The target is an HTH LysR-type domain-containing protein from Pseudomonadota.

Target sequence: MDTKWLEDFVSLAETRSFSRSAQLRHITQSAFSRRIQSLEAWAGTDLINRSSYPTTLTPAGEVLHAKALELLQSLQSIKSEMKDEHDPKSDNHPA

Starting nanobody, numbered sequentially rather than by an antibody scheme: QVQLVESGGGLVQPGRSLRLSCAASGYLLDILTRAWYRQAPGKQRELVASITGDGSTDYADSVKGRFTISRDNGKNTVYLQMNSLKPEDTAVYYCNVRNYNYWGQGTQVTVSS

Structure prediction before any mutation:
Amino acid sequence: MDTKWLEDFVSLAETRSFSRSAQLRHITQSAFSRRIQSLEAWAGTDLINRSSYPTTLTPAGEVLHAKALELLQSLQSIKSEMKDEHDPKSDNHPA
Amino acid sequence: QVQLVESGGGLVQPGRSLRLSCAASGYLLDILTRAWYRQAPGKQRELVASITGDGSTDYADSVKGRFTISRDNGKNTVYLQMNSLKPEDTAVYYCNVRNYNYWGQGTQVTVSS
Repeated sequence: MDTKWLEDFVSLAETRSFSRSAQLRHITQSAFSRRIQSLEAWAGTDLINRSSYPTTLTPAGEVLHAKALELLQSLQSIKSEMKDEHDPKSDNHPA
Repeated sequence: QVQLVESGGGLVQPGRSLRLSCAASGYLLDILTRAWYRQAPGKQRELVASITGDGSTDYADSVKGRFTISRDNGKNTVYLQMNSLKPEDTAVYYCNVRNYNYWGQGTQVTVSS
């Protein structure tokens, strides 16, 4: 699972449009759709109701959406902590 | 953690203007829909204005033509320009990330002669 797939999912939940979300994420609509499909494969279930217009979330999609932004915030915090473990905020030298 | 801080509230006379700011910190804020709500004494909190990540705006009927929401993604900041203020605009104004339970502490706007 790639965290970019979760970011794409959050964008889709916000815009309810594959085309608008792809524009916001700066990728083609076909690439965006494949990344959403990859997230659904990881989840083991559909997250998006593609038969509805505008696009809506499945019940599983709503569960993921309720936690999605918090998960992304935590991953960014963890990433920052891993850098601080090696160099706690004082390295401004190339070596 | 998403943190939101409102500023720019105050006491102003009717017909005057105020500009509210909502500074935010957190990840992925540039694609999220940001909103202003207000709550007058004894009333429920109501949506005032919202702006999507791609810049589409929506307004409550009571403020259309007088209020303008805008965003500066470089500063993670959303603004509410409030023109032609009326006594009924008196409320605590809150910024929010729509569909999430992230709220600031609010800023008081009082419109009185």

Nothing here is measured in the laboratory: all structures and effects on binding are computational predictions.

Should we expect Y27->S, in the nanobody's CDR1, to leave predicted binding intact or change it?

Prediction: Change it, for the worse. In the starting design, our template, Y27 hydrogen-bonds to the target's E7 and lies against E7, L72 and Q76, while its backbone bonds to Q73. The serine variant cannot be placed reliably on the target, probably because so short a side chain leaves that helical surface uncovered.

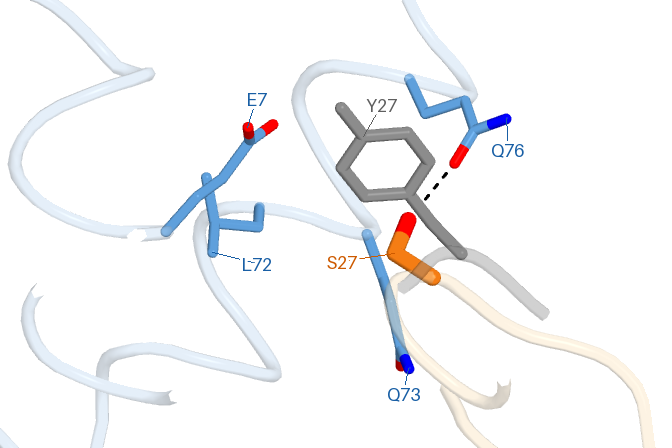
Y27->S beside target E7, L72, Q73 and Q76, with the old side chain gray, the new one orange and target residues blue. The close-ups each come from a single predicted structure, whose polar contacts are dashed; a bond that most other predictions lack is treated as absent in the text.

If G26->Y and L28->V are made together in CDR1, would you predict a stronger or weaker binder?

Prediction: Weaker. The template's G26 only grazes target Q73, while L28 rests against E7, V10 and L69. The variant's binding position is uncertain. Valine may be too short, or tyrosine may crowd the loop, but the two effects cannot be separated.

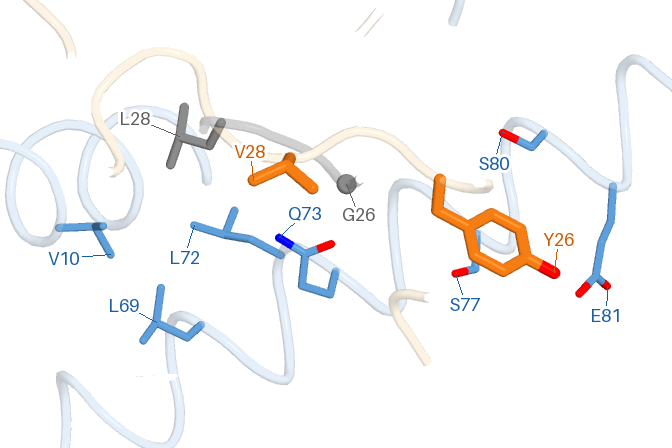
G26->Y and L28->V near target V10, L69, L72 and Q73.

Can the N99->D variant, altered in CDR3, out-bind the template in the model?

Prediction: No, it roughly ties. Neither asparagine nor aspartate keeps a lasting contact with the target, which may be why the added charge matters so little. The template keeps N99.

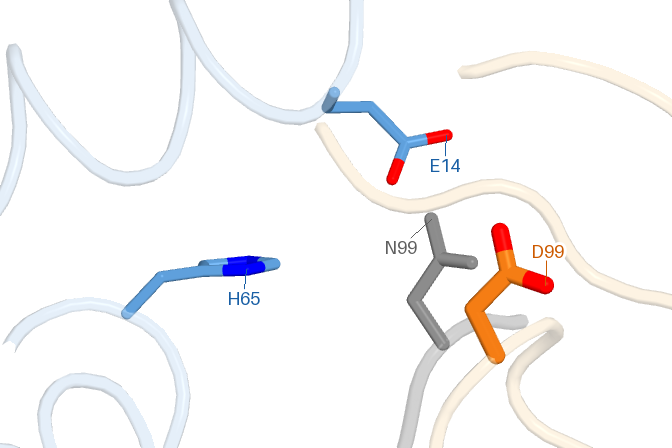
N99->D with target E14 and H65.

Does combining Y27->S with N99->T favour or disfavour predicted binding?

Prediction: It disfavours binding. Again no dependable complex emerges once the binder gives up the tyrosine that meets target E7, L72 and Q76. N99 has no stable contact to lose, and Y27->S is harmful alone, so serine is the likelier cause.

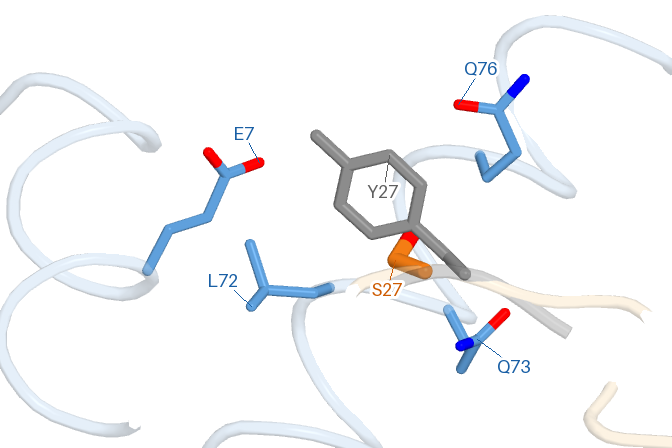
Y27->S with target E7, L72, Q73 and Q76.

Should we expect G26->S on its own to preserve modelled binding or alter it?

Prediction: Alter it, for the worse. The variant has no well-defined place on the target, which glycine's faint contact with target Q73 hardly explains. Glycine allows backbone angles that other residues resist, so CDR1 may need it to take the right shape.

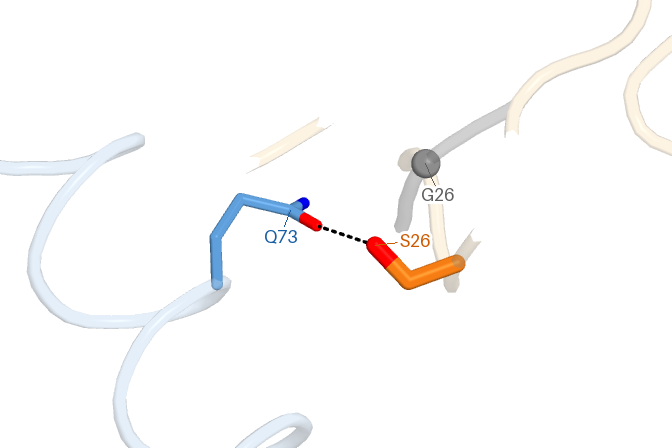
G26->S beside target Q73.

With Y27->R in CDR1 and Y102->R in CDR3, would you call the predicted binder stronger or weaker?

Prediction: Much weaker. Y27 covers target E7, L72 and Q76, and Y102 leans on L69. Arginine might seem a good partner for E7, yet the model finds no trustworthy arrangement. Placing charges against the target's leucines is plausibly costly, though neither mutation is tested alone.

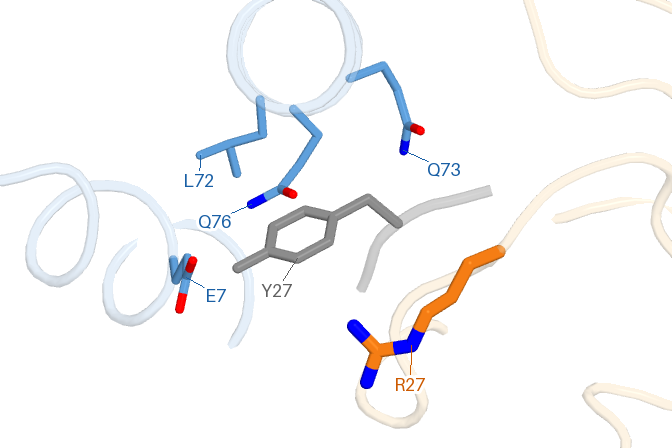
Y27->R, laid onto the template's pose, with target E7, L72, Q73 and Q76.

Can the CDR1 variant L28->F surpass the template in predicted binding?

Prediction: Yes, it can. Leucine contacts target E7, V10 and L69. Phenylalanine keeps E7 and V10, gives up L69 and reaches R25 and L72. The broader ring seems to fill the space between the target's helices more fully. F28 joins the template.

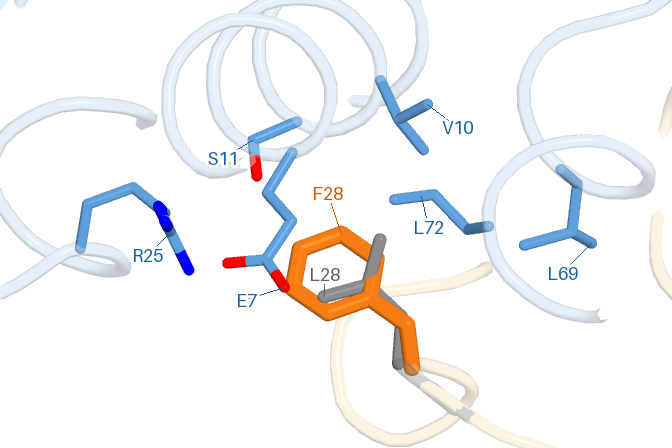
L28->F among target E7, V10, R25, L69 and L72.

Do Y27->F in CDR1 and D54->S in CDR2 together help or hinder modelled binding?

Prediction: They hinder it. F27 retains tyrosine's packing and the backbone bond to target Q73, but has no hydroxyl to bond with E7. S54 loses the salt bridge that D54 makes with target R20 in this template. The binder's I31 gains contact with target V10, but that apparently does not compensate. Either polar loss could be responsible.

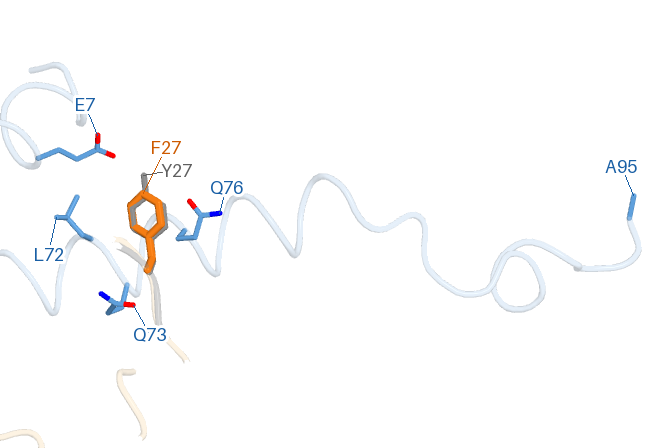
Y27->F with target E7, L72, Q73 and Q76.

Should we expect Y27->M to leave predicted binding as it is, or change it?

Prediction: Change it, greatly for the worse. Tyrosine's fit against target E7, L72 and Q76 gives way to a complex too uncertain to interpret. Methionine is large and hydrophobic but flexible. Since the phenylalanine variant keeps its place, a flat, rigid ring may be what this surface needs.

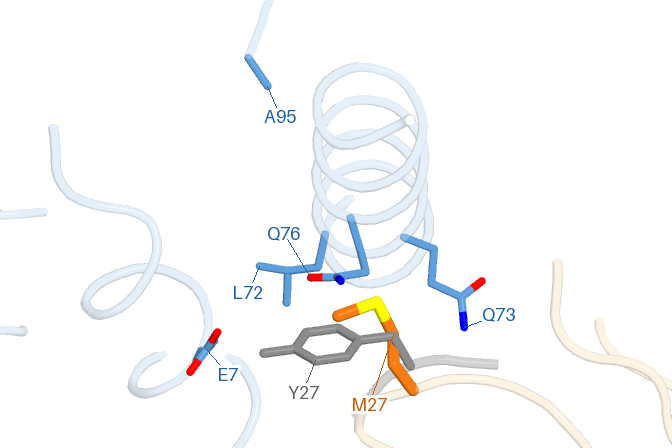
Y27->M with target E7, L72, Q73 and Q76.

If T33->L in CDR1 is paired with D54->Q, is the binder predicted to be stronger or weaker?

Prediction: Far weaker. T33 hydrogen-bonds to target E14 through both backbone and side chain, and D54 pairs with R20. Leucine has no hydroxyl and glutamine no charge, and the variant cannot be positioned with any certainty. Removing both polar anchors is a likely reason, though their shares are unknown.

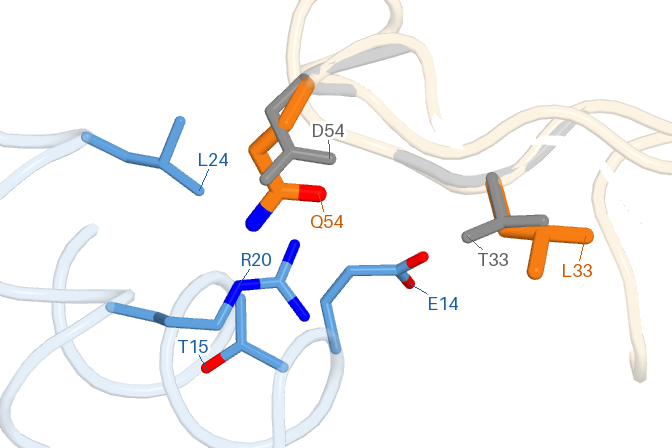
T33->L and D54->Q, laid onto the template's pose, with target E14, T15, R20 and L24.

Can a variant with D30->H in CDR1 and S56->W in CDR2 out-bind the template computationally?

Prediction: Yes, it can. Position 30 has no persistent target contact before or after, and W56 only brushes target R20, where serine held nothing. Elsewhere, the binder's I31 and D54 gain contact with target L24, while Y100 stops packing against H65. Tryptophan can stack with arginine, but these small shifts do not clearly explain the gain or assign it to either mutation. Both enter the template.

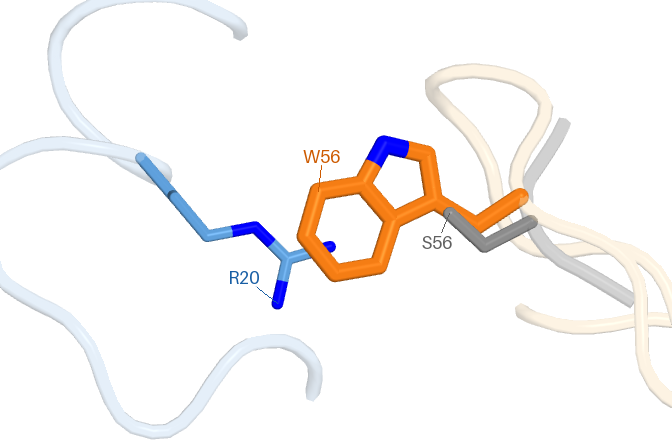
S56->W beside target R20.

Is predicted binding favoured or disfavoured by W56->Y together with Y100->N in CDR3?

Prediction: It is disfavoured. Y56 sits more firmly against target R20 than tryptophan does. N100 still touches target L69 but loses tyrosine's hydrogen bond to H65, presumably for lack of reach. That loss is the more obvious suspect, although the pair does not prove it.

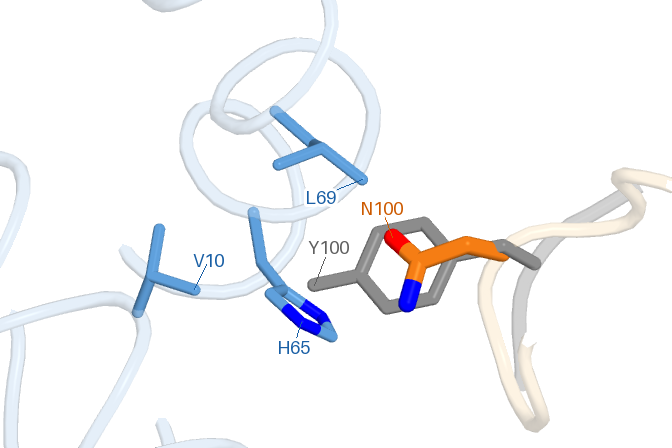
Y100->N with target V10, H65 and L69.

Should we expect T33->I, with G53->V in CDR2, to keep modelled binding intact or change it?

Prediction: Change it, for the worse. Isoleucine is branched like threonine and keeps the backbone bond to target E14, but the side-chain bond disappears. V53, like glycine, merely skims target L24. The binder's D54 loses contact with L24, while Y100 regains packing against H65. Both variants that remove the T33 hydroxyl fare poorly, suggesting that E14 needs it, though each carries a second mutation.

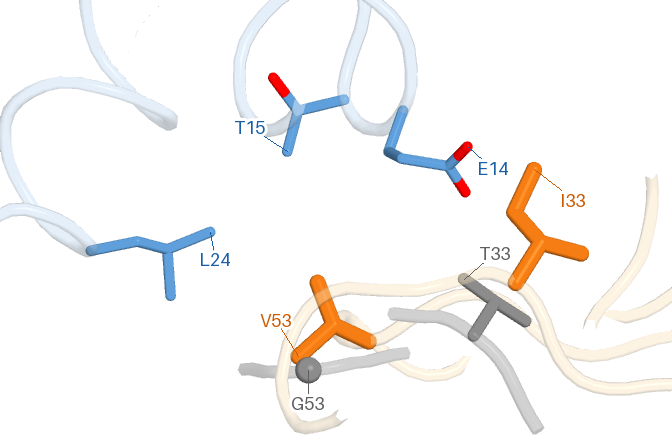
T33->I and G53->V with target E14, T15 and L24.

Would Y102->E give a stronger or weaker binder in the model?

Prediction: A much weaker one. Y102 only lightly meets target L69 in this template, and glutamate makes no lasting contact. The binder's Y100 also loses its hydrogen bond to target H65. The ring may therefore support CDR3's shape, and a negative charge may sit badly near the target's L69 and E70.

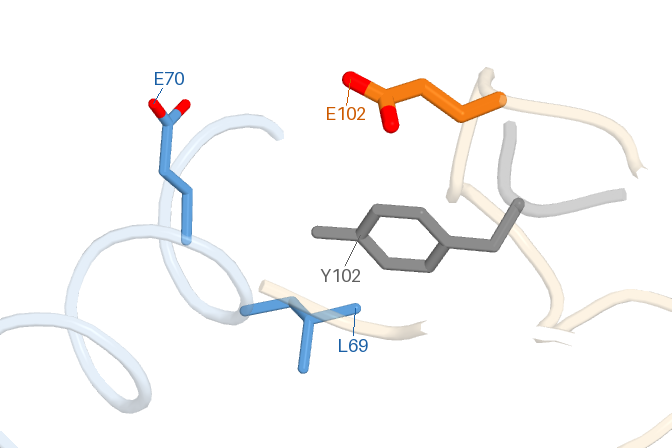
Y102->E near target L69 and E70.

Can I31->L and L32->F, side by side in CDR1, beat the template's predicted binding?

Prediction: Yes, they can. Position 31 shifts from target S11 and L24 to E7. Position 32 trades E14 for V10 and L72 while keeping L69, which puts its ring in wholly hydrophobic company. The binder's V2 and V97 also reach target L69.

Meanwhile, the binder's Y27 leaves target E7 and L72 to lie against Q73, so its hydrogen bond to E7 appears dispensable in this arrangement. Better hydrophobic burial plausibly drives the gain, but the credit belongs to the pair, and both join the template.

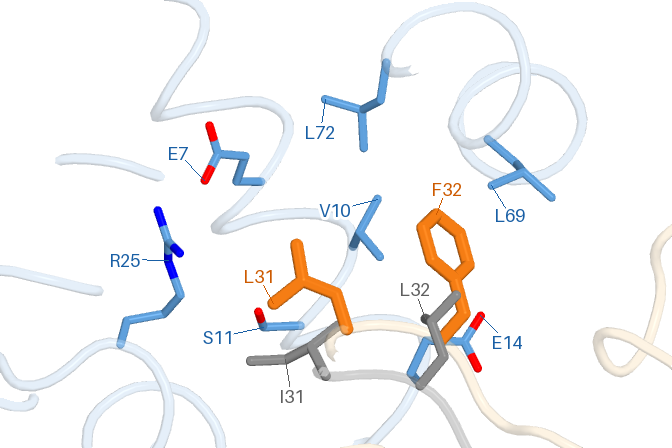
I31->L and L32->F among target E7, V10, S11, E14, L69 and L72.

Do L31->A and F32->Y favour or disfavour computed binding?

Prediction: They strongly disfavour it. A31 loses leucine's contact with target E7 and only glances off V10, S11 and E14. Y32 keeps V10 and L69, swaps L72 for E14 and hydrogen-bonds to the backbone of L69. The binder's Y27 returns to target E7 and L72, restoring its hydrogen bond to E7. Extra hydrogen bonds are evidently not enough. The smaller side chain at 31, a hydroxyl in the hydrophobic patch, or both may be at fault.

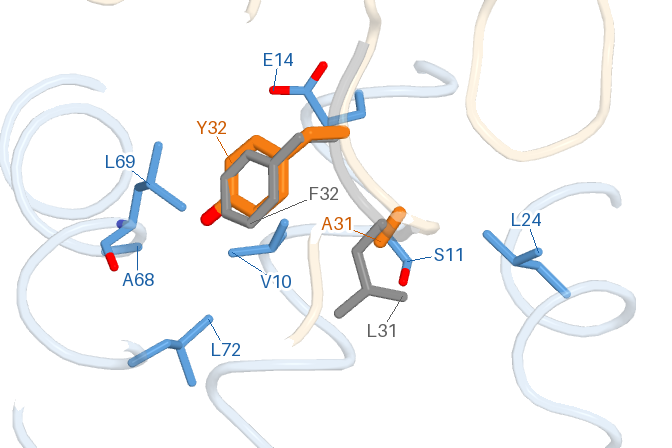
L31->A and F32->Y among target V10, S11, E14, L69 and L72.

The best design overall carries L28->F, D30->H, I31->L, L32->F and S56->W. It is predicted to bind far better than the starting nanobody, and its modelled interface is well defined.

Final sequence: QVQLVESGGGLVQPGRSLRLSCAASGYFLHLFTRAWYRQAPGKQRELVASITGDGWTDYADSVKGRFTISRDNGKNTVYLQMNSLKPEDTAVYYCNVRNYNYWGQGTQVTVSS

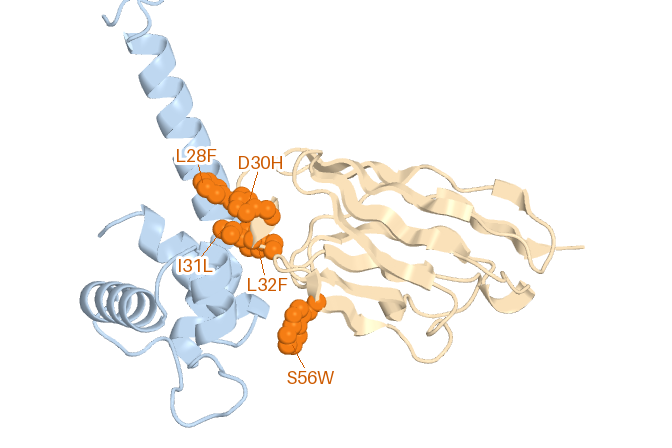
The whole final complex, with the target pale blue, the binder pale orange and side chains that differ from the start as orange spheres.

The predictions favour a binder that covers the target's V10, L69 and L72 and their surroundings with large nonpolar side chains. CDR1 does most of this work: F32 meets those residues, F28 lies against E7, L72 and Q76, and L31 covers E7. The binder also appears to need an aromatic ring at 27, with tyrosine best supported, lying along target Q73 and Q76. Its V2, V97, Y100 and Y102 gather around target L69.

Around that core, the favoured designs keep specific polar partners: threonine at binder position 33 for target E14, aspartate at 54 for R20, and tyrosine at 100 for H65. W56 also rests against R20 in the final model. These preferences rest mainly on paired mutations and are less certain.

The predictions argue against replacing the binder's G26, putting a small or flexible residue at 27, placing a charge at 102, or trading hydrophobic packing at 31 and 32 for more hydrogen bonds.